# Recognition of a Devosiaceae transcriptional regulator by a nanobody

A protein surface made largely of polar groups is already well served by water, and a binder must compensate for each hydrogen bond it displaces. The site considered here, on a transcriptional regulator from Devosiaceae, posed this problem across strands and adjoining loops, where acidic, basic and neutral polar residues lay among a few hydrocarbon side chains. All structures and binding outcomes below were computed, and none was tested by experiment.

Target sequence: MTPDFTPPELDQLLHQPTRTRIVAYLAARQEASFSELKRVLQLSDGNLKSHLQKLENAAYLQSHQLGGDGRPQSIYRLSKKGHAALVDYVKQLQVLMPTADLASEQHLSRPLAPKPTN

Starting nanobody: QVQLQESGGGLVQAGGSLRLSCAASGQTSGIDSMGWFRQAPGKEREFVALIIWGIGRTYYADSVQGRFTISRDNAETTVYLQMNSLKPEDTAVYYCAALLEEDWGPGSEFSYWGQGTQVTVSS

Backbone model:
Amino acid sequence: MTPDFTPPELDQLLHQPTRTRIVAYLAARQEASFSELKRVLQLSDGNLKSHLQKLENAAYLQSHQLGGDGRPQSIYRLSKKGHAALVDYVKQLQVLMPTADLASEQHLSRPLAPKPTN
Amino acid sequence: QVQLQESGGGLVQAGGSLRLSCAASGQTSGIDSMGWFRQAPGKEREFVALIIWGIGRTYYADSVQGRFTISRDNAETTVYLQMNSLKPEDTAVYYCAALLEEDWGPGSEFSYWGQGTQVTVSS
């Protein structure tokens, strides 16, 4: 008898559109300030802060405060654990897709440039 | 151990320009970032500018955005602060700081500090 397929459990932190976008942005850019993330992702202060706190509590992100006169700036980086979690999350999603549409490995080995259709 | 040496400070008229330099020496291979802070008399030290050594990304305090430019020389592990359109409010001792990769994390501490260079902007 063939083994039954059990769909993989998805990472609960990364299976949320805003947190996926935060982690993907940091993976691509290596780091970003709070203000940059807010501007790029078009989020309110409270919404962004809540998602960053959840990711930081899970050790997917690290931050460093620059300090200074007036409002301090914080810089965020994806941790090693966070990067591995993103890679695993993408692999989990790929298991859910029909293999006929994924005959090419190019999606796994290329930048996010559009592919020619054919 | 990393040693930081600032130079380039001085007296300048308002509207003028100065260029500060900071040379890092010693075991510099672990530096994540270098930057500038300043402290005016009676005030707390404040952030001015930072450059991330690997990717070259820069960050600025709001009070200097558009007037100051931080840059680097990878060959000599040196950072520069070009200060244009100087105002009397920019008068301070300017400190170079370096943050090691191993010290990255929560908080605002930097790993090494220079002794500072005085910048005085007269009206």
């Amino acid at each position: 008898m063939t083994p039954d397929f059990t769909p993989p459990e998805l990472d609960q932190l990364l299976h949320q559109p805003t947190r996926t976008r935060i982690v993907a942005y940091l993976a691509a850019r290596q780091e970003a300030s709070f203000s940059e993330l807010k501007r790029v992702l078009q989020l309110s202060d409270g919404n962004l802060k809540s998602h960053l706190q959840k990711l930081e509590n899970a050790a997917y992100l690290q931050s460093h405060q620059l300090g200074g006169d007036g409002r301090p700036q914080s810089i965020y980086r994806l941790s090693k654990k966070g990067h591995a979690a993103l890679v695993d999350y993408v692999k989990q999603l790929q298991v859910l897709m029909p293999t006929a549409d994924l005959a090419s490995e190019q999606h796994l080995s290329r930048p996010l440039a559009p592919k020619p259709t054919n | 151990q990393v040693q930081l040496q600032e130079s380039g400070g001085g007296l300048v008229q308002a509207g003028g320009s100065l260029r500060l330099s900071c040379a890092a020496s010693g075991q510099t291979s672990g530096i994540d970032s270098m930057g500038w802070f300043r402290q005016a008399p009676g005030k707390e030290r404040e952030f001015v500018a930072l450059i991330i050594w690997g990717i070259g990304r820069t960050y600025y305090a709001d009070s200097v955005q558009g007037r100051f430019t931080i840059s680097r020389d990878n060959a000599e592990t040196t950072v520069y602060l070009q200060m244009n359109s100087l105002k009397p409010e920019d008068t301070a001792v300017y400190y170079c700081a370096a943050l090691l990769e191993e010290d990255w994390g929560p908080g605002s501490e930097f790993s090494y500090w220079g002794q500072g260079t005085q910048v005085t902007v007269s009206s």

Residues are numbered sequentially along each chain, without an antibody numbering convention. Replacements always refer to the binder, and target residues are identified as such.

In the starting model, CDR3 lay along target residues Q62 to Q65, CDR2 gathered around target E31, and D32 of CDR1 formed a salt bridge with target R77. Each step was made on the working design, the best obtained up to that point, and judged against it.

Step 1. Our model estimated that Y59S+G105L greatly diminished binding. No reliable pose emerged. Y59 in CDR2 had hydrogen-bonded to target E31 and rested against target E31, S33 and I75, a span too long for serine. G105 in CDR3 had made a backbone hydrogen bond to target H64, and leucine added bulk and restricted the backbone there. Either replacement could have been responsible.

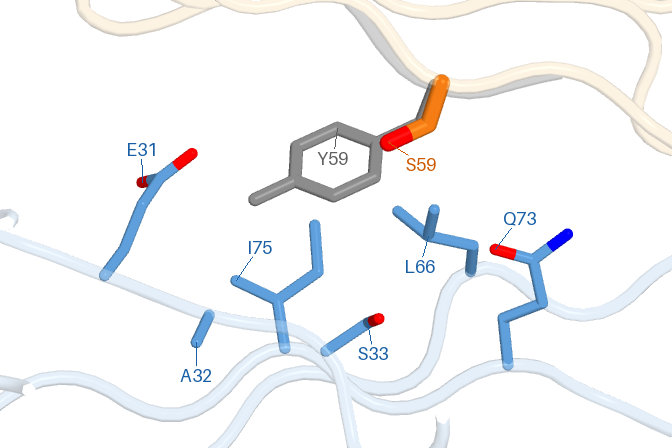
Y59S laid onto the earlier pose near target E31, S33 and I75, with the old side chain gray, the new one orange and target residues blue, as in all close-ups. These views use one predicted model apiece and draw its polar contacts as dashes; only those that persist from model to model count as bonds in the text.

Step 2. Once R57E+Y59R was introduced, the predicted interaction weakened sharply. The binder could not be placed with confidence. R57 in CDR2 had hydrogen-bonded to the backbone of target R29 and E31. Glutamate could not donate such bonds and would have brought negative charge toward target E31, while arginine at 59 gave up the aromatic ring.

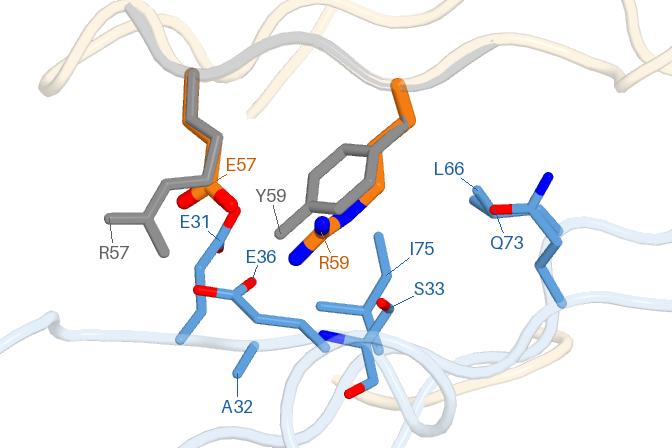
R57E and Y59R laid onto the earlier pose, with target E31, S33, E36 and I75.

Step 3. The binder was changed by G105N+S108H, and the computed result was impaired binding. G105 had bonded to target H64 through its backbone, and S108 had lain against target Q65. Both CDR3 replacements enlarged small residues beside the target strand. Crowding was plausible, but the pose was too uncertain to establish it.

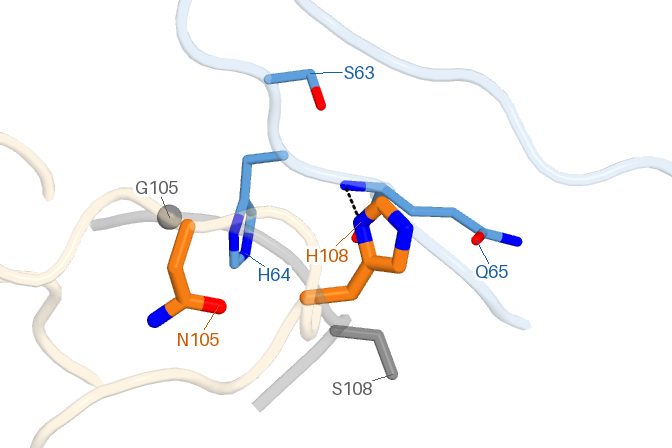
G105N and S108H beside target S63, H64 and Q65.

Step 4. The binder carrying S33R+I55N was predicted to outperform the working design. In CDR1, S33 had made no lasting contact, whereas R33 formed a salt bridge with target E31 and both hydrogen-bonded to and lay against target H64. Arginine's length and multiple donors appeared to suit this pair. In CDR2, I55 had rested on target E31, but N55 only grazed target Q30.

Elsewhere, E101 replaced D32 as the partner of target R77, G105 gained backbone bonds to target S63, and I52 lost its packing against target E31. Both replacements were carried forward.

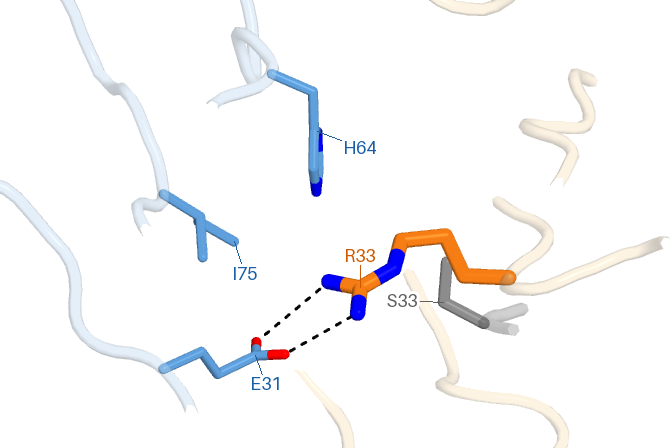
S33R with target E31, H64 and I75.

Step 5. R57N+P106T was predicted to be strongly unfavorable for binding. No dependable pose remained. By then R57 only skirted target R29, E31 and E36, and P106 in CDR3 only skirted target E56 and S63. Such faint contacts did not explain the loss, although removing a positive charge near two glutamates may have contributed.

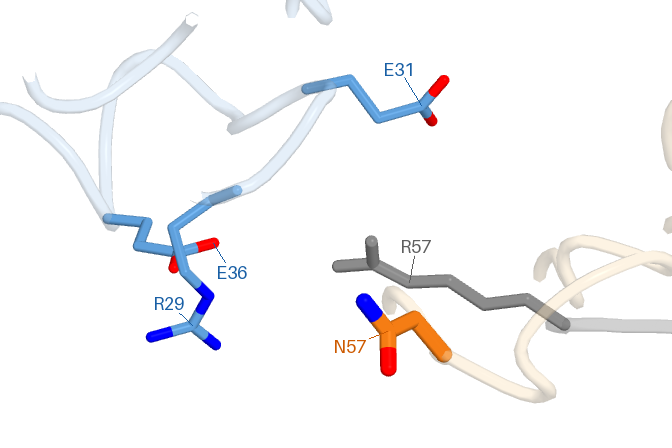
R57N near target R29, E31 and E36.

Step 6. The computed effect of R33K+Y59L on binding was strongly negative. The model found no convincing arrangement. Lysine retained the charge of R33 but lacked the broad guanidinium group with which arginine could span target E31 and H64. Leucine could offer hydrocarbon to target I75, as Y59 had, but no hydrogen bond to target E31. The two costs could not be separated.

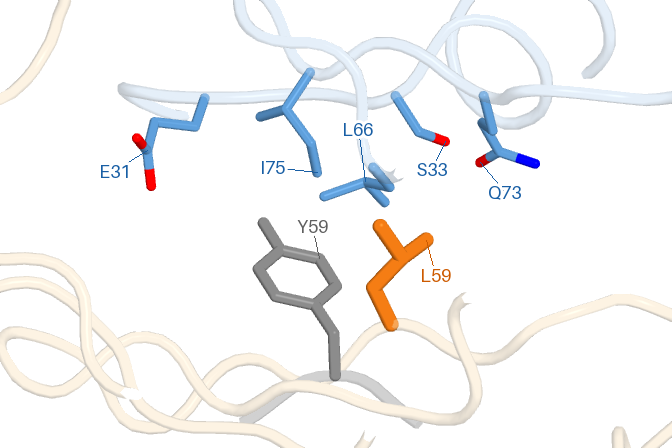
Y59L with target E31, S33, L66 and I75.

Step 7. Our model estimated that W104Q+F110T severely diminished binding. The pose again became uncertain. W104 had covered target Q62, S63, H64, I75 and R77, and F110 had rested on target H64. Exchanging both CDR3 aromatics for smaller polar residues probably removed much of the buried surface. Even polar side chains such as histidine and arginine present flat faces against which a ring can pack.

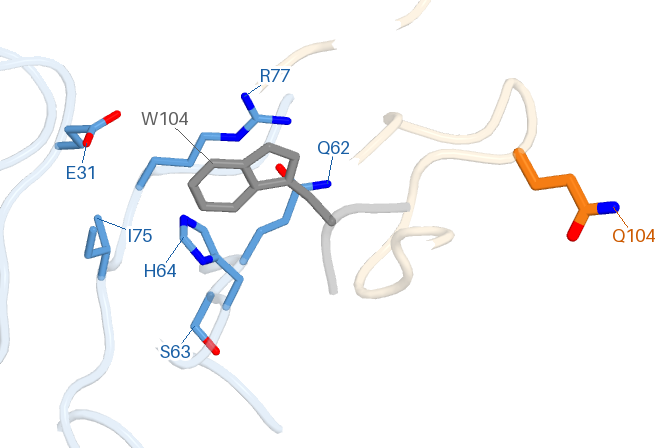
W104Q laid onto the earlier pose, with target Q62, S63, H64, I75 and R77.

Step 8. With P106S+S111P in place, the predicted interaction strengthened. P106 had hardly reached target E56, whereas S106 hydrogen-bonded to it. G107 gained backbone bonds to target S63 and Q65, while G105 lost one to target S63. Position 111 made no lasting contact before or after. Relocating a proline within CDR3 may have helped the loop fit the strand. This variant became the working design.

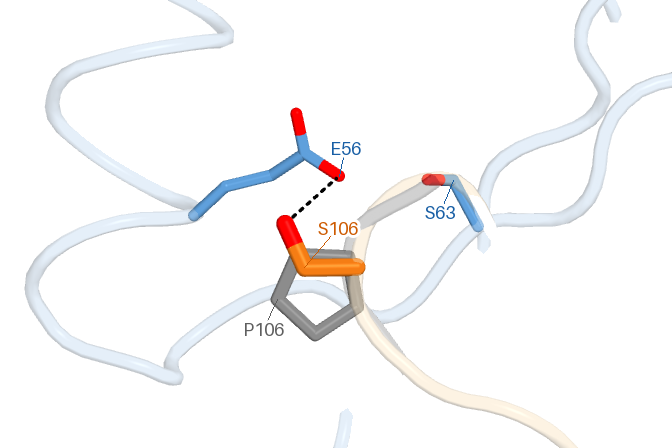
P106S with target E56 and S63.

Step 9. The binder next received I52S+L100T, and enhanced binding followed in the model. I52 in CDR2 had been back against target E31 in the working design, and S52 scarcely touched it, but N55 gained a hydrogen bond to that glutamate. Withdrawing hydrocarbon may have opened the carboxylate to a polar partner. Position 100 in CDR3 had no stable contact in either form, so its share was unknown. Both replacements were retained.

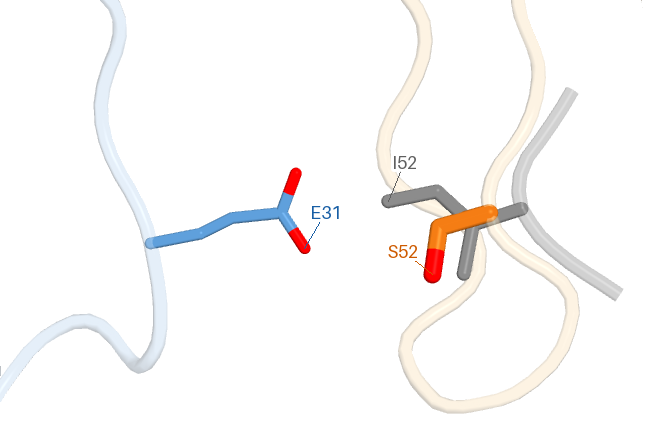
I52S beside target E31.

Step 10. The variant with S52D+E101Y was predicted to underperform the working design. Where S52 had been neutral, D52 set a like charge near target E31, and the bond from N55 to that residue disappeared. Y101 in CDR3 exchanged the salt bridge with target R77 for a backbone hydrogen bond. New contacts from R57 to target R29 and from W104 to target Y76 apparently did not offset the poorer charge matching.

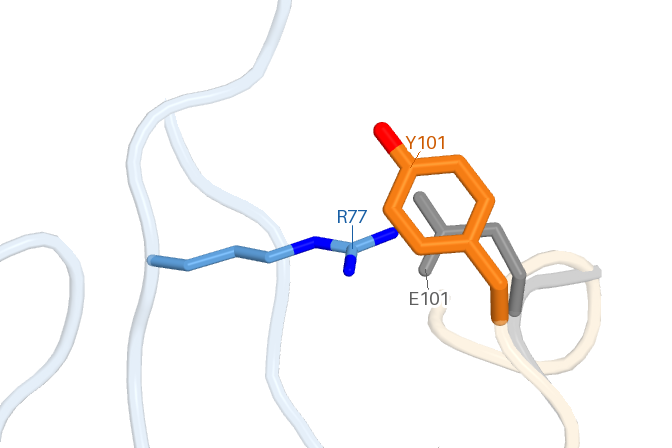
E101Y beside target R77.

Step 11. L99V+G107L was computed to be highly unfavorable for binding. L99 in CDR3 had rested on target H64, which the shorter valine hardly reached. L107 lost the backbone bonds that glycine had made to target S63 and Q65, suggesting that its bulk hindered close approach. R33 also lost its hydrogen bond to target H64, and N55 its bonds to target Q30 and E31, although D32 regained target R77.

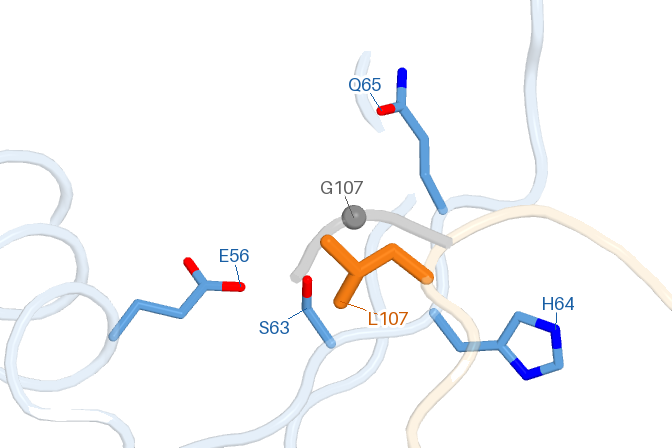
G107L with target E56, S63, H64 and Q65.

Step 12. The predicted effect of L50K+E101L on binding was markedly negative. No trustworthy pose was obtained. L50 in CDR2 had lightly touched target H64, L66 and I75, largely nonpolar surroundings in which a lysine charge could be costly to bury. Leucine at 101 could not preserve the salt bridge with target R77.

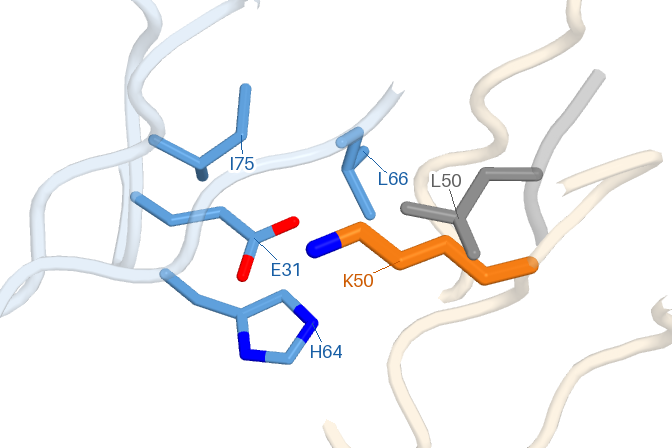
L50K near target E31, H64, L66 and I75.

Step 13. Our model estimated that Y59I+S108D greatly diminished binding. I59 lost the tyrosine's hydrogen bond to target E31 and only brushed target S33 and I75. S108 had paired its backbone with target S63 and Q65 and packed against target H64, whereas D108 made just a backbone bond to target H64. R33 also lost its hold on that histidine. Both the CDR2 and CDR3 contacts thus seemed to suffer.

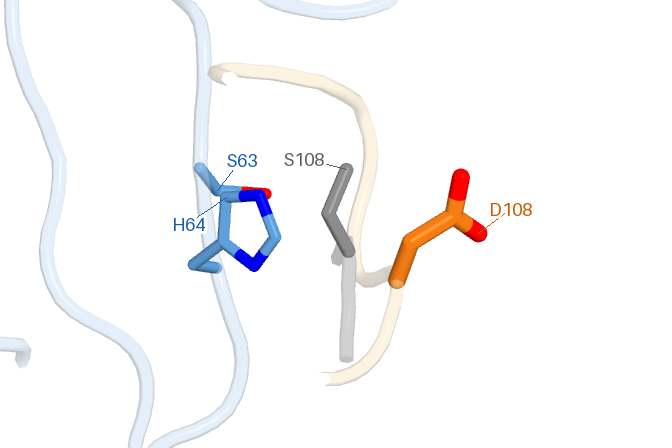
S108D beside target S63 and H64.

Step 14. On introduction of L99F+S108D, the modelled interaction weakened. F99 lay against target H64 as leucine had, but D108 again lost the backbone pairing with target S63 and Q65. W104 left target I75, and R33 lost its hydrogen bond to target H64, while E109 moved onto target H64 and Q65. The repeated loss of pairing cast suspicion on aspartate at 108, although it was never tested alone.

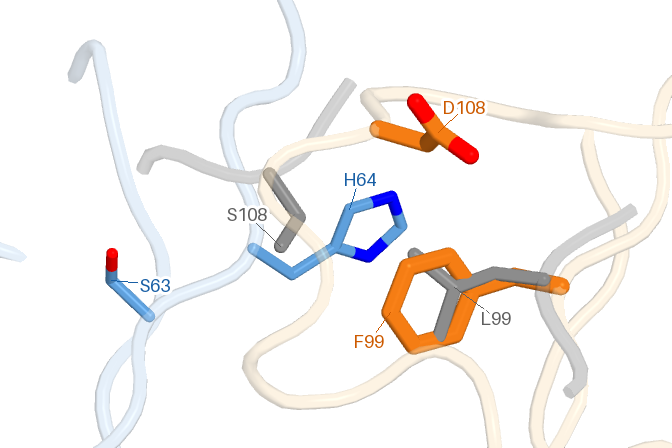
L99F and S108D with target S63 and H64.

Step 15. The binder was altered by R33P+S106N, and the predicted consequence was severe impairment. P33 still lay against target H64 but could supply neither the hydrogen bond to it nor the salt bridge with target E31. Position 106, by then only glancing past target E56 and S63, did the same as asparagine. E101 ceded target R77 to D32, and G107 lost its bond to target Q65. Loss of the arginine was the likelier cause.

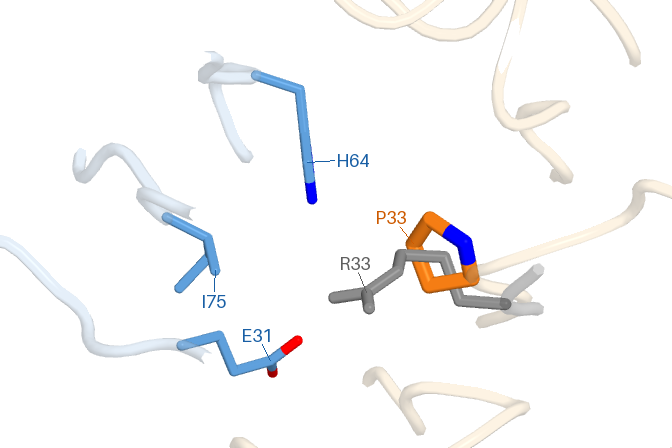
R33P with target E31, H64 and I75.

Step 16. The design bearing Y59R+G105E was expected to bind less well than the working design. R59 turned the hydrogen bond with target E31 into a salt bridge and still reached target I75, and E105 preserved the backbone bond to target S63. However, N55 lost target E31, and S108 lost its backbone bond to target S63 and its packing on target H64. The new ion pair may have come at the expense of its neighbors.

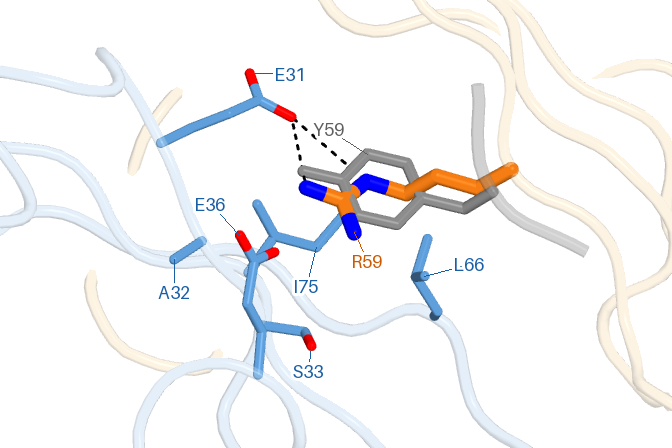
Y59R with target E31, S33, E36 and I75.

Step 17. L99K+S106T was predicted to be unfavorable for binding. K99 packed against target H64 as leucine had, but its charge found no partner. T106 lost even the faint contacts of serine with target E56 and S63. G105 lost its backbone bond to target S63 and W104 left target I75, suggesting a shifted CDR3, for which new packing by L50 and F110 on target L66 did not compensate.

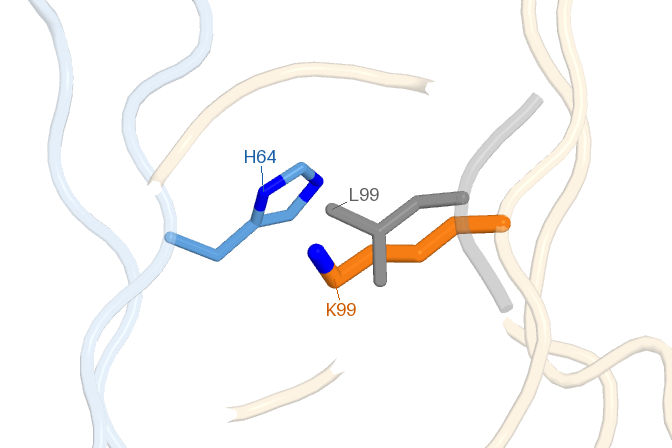
L99K beside target H64.

Step 18. The modelled effect of R57K+G105D on binding was strongly negative. K57 reproduced both contacts that R57 made at this stage, a hydrogen bond to the backbone of target E31 and a salt bridge with target E36. D105 gained a hydrogen bond to target Q62 but gave up glycine's backbone bond to target S63. G107 and S108 also lost bonds to that strand, and N55 lost target E31. The pattern pointed toward position 105 without proving it responsible.

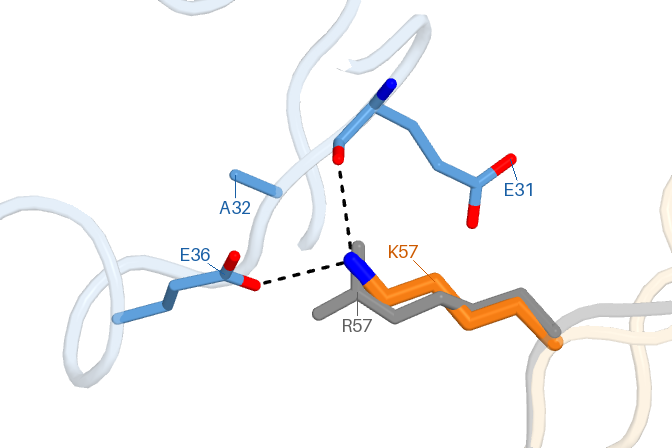
R57K with target E31, A32 and E36.

The best design was therefore that of step 9, carrying S33R+I52S+I55N+L100T+P106S+S111P. Its modelled interface was confident, and its predicted binding was far better than that of the starting nanobody.

Final nanobody: QVQLQESGGGLVQAGGSLRLSCAASGQTSGIDRMGWFRQAPGKEREFVALISWGNGRTYYADSVQGRFTISRDNAETTVYLQMNSLKPEDTAVYYCAALTEEDWGSGSEFPYWGQGTQVTVSS

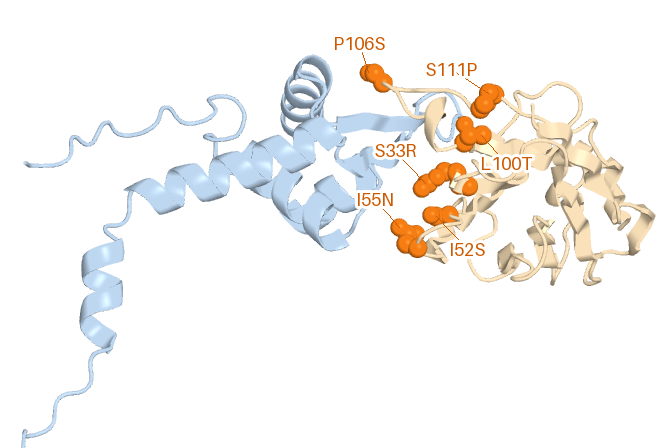
The whole final complex, with the target pale blue, the binder pale orange and the side chains that differ from the start as orange spheres.

Because replacements came in pairs, the preferences of individual positions remained inferences. The predictions favored a CDR3 that ran close along target S63 to Q65, with G105, G107 and S108 supplying backbone hydrogen bonds. Every variant that enlarged one of these three fared worse. Beside them, W104 provided a broad aromatic cover, L99 and F110 packed against target H64, and framework residues F37 and F47 met target L66.

Around target E31, the predictions favored several complementary donors: R33, which also engaged target H64; N55, which also bonded to target Q30; and Y59, whose ring rested on target I75. A small neutral residue at 52 accompanied this network. A basic residue at 57 matched target E36, and an acidic one at 101 matched target R77. The changes to avoid, on the computed evidence, were acids near target E31, new charges at 50 or 99, loss of R33 or the interface aromatics, and side-chain contacts gained at the cost of backbone pairing.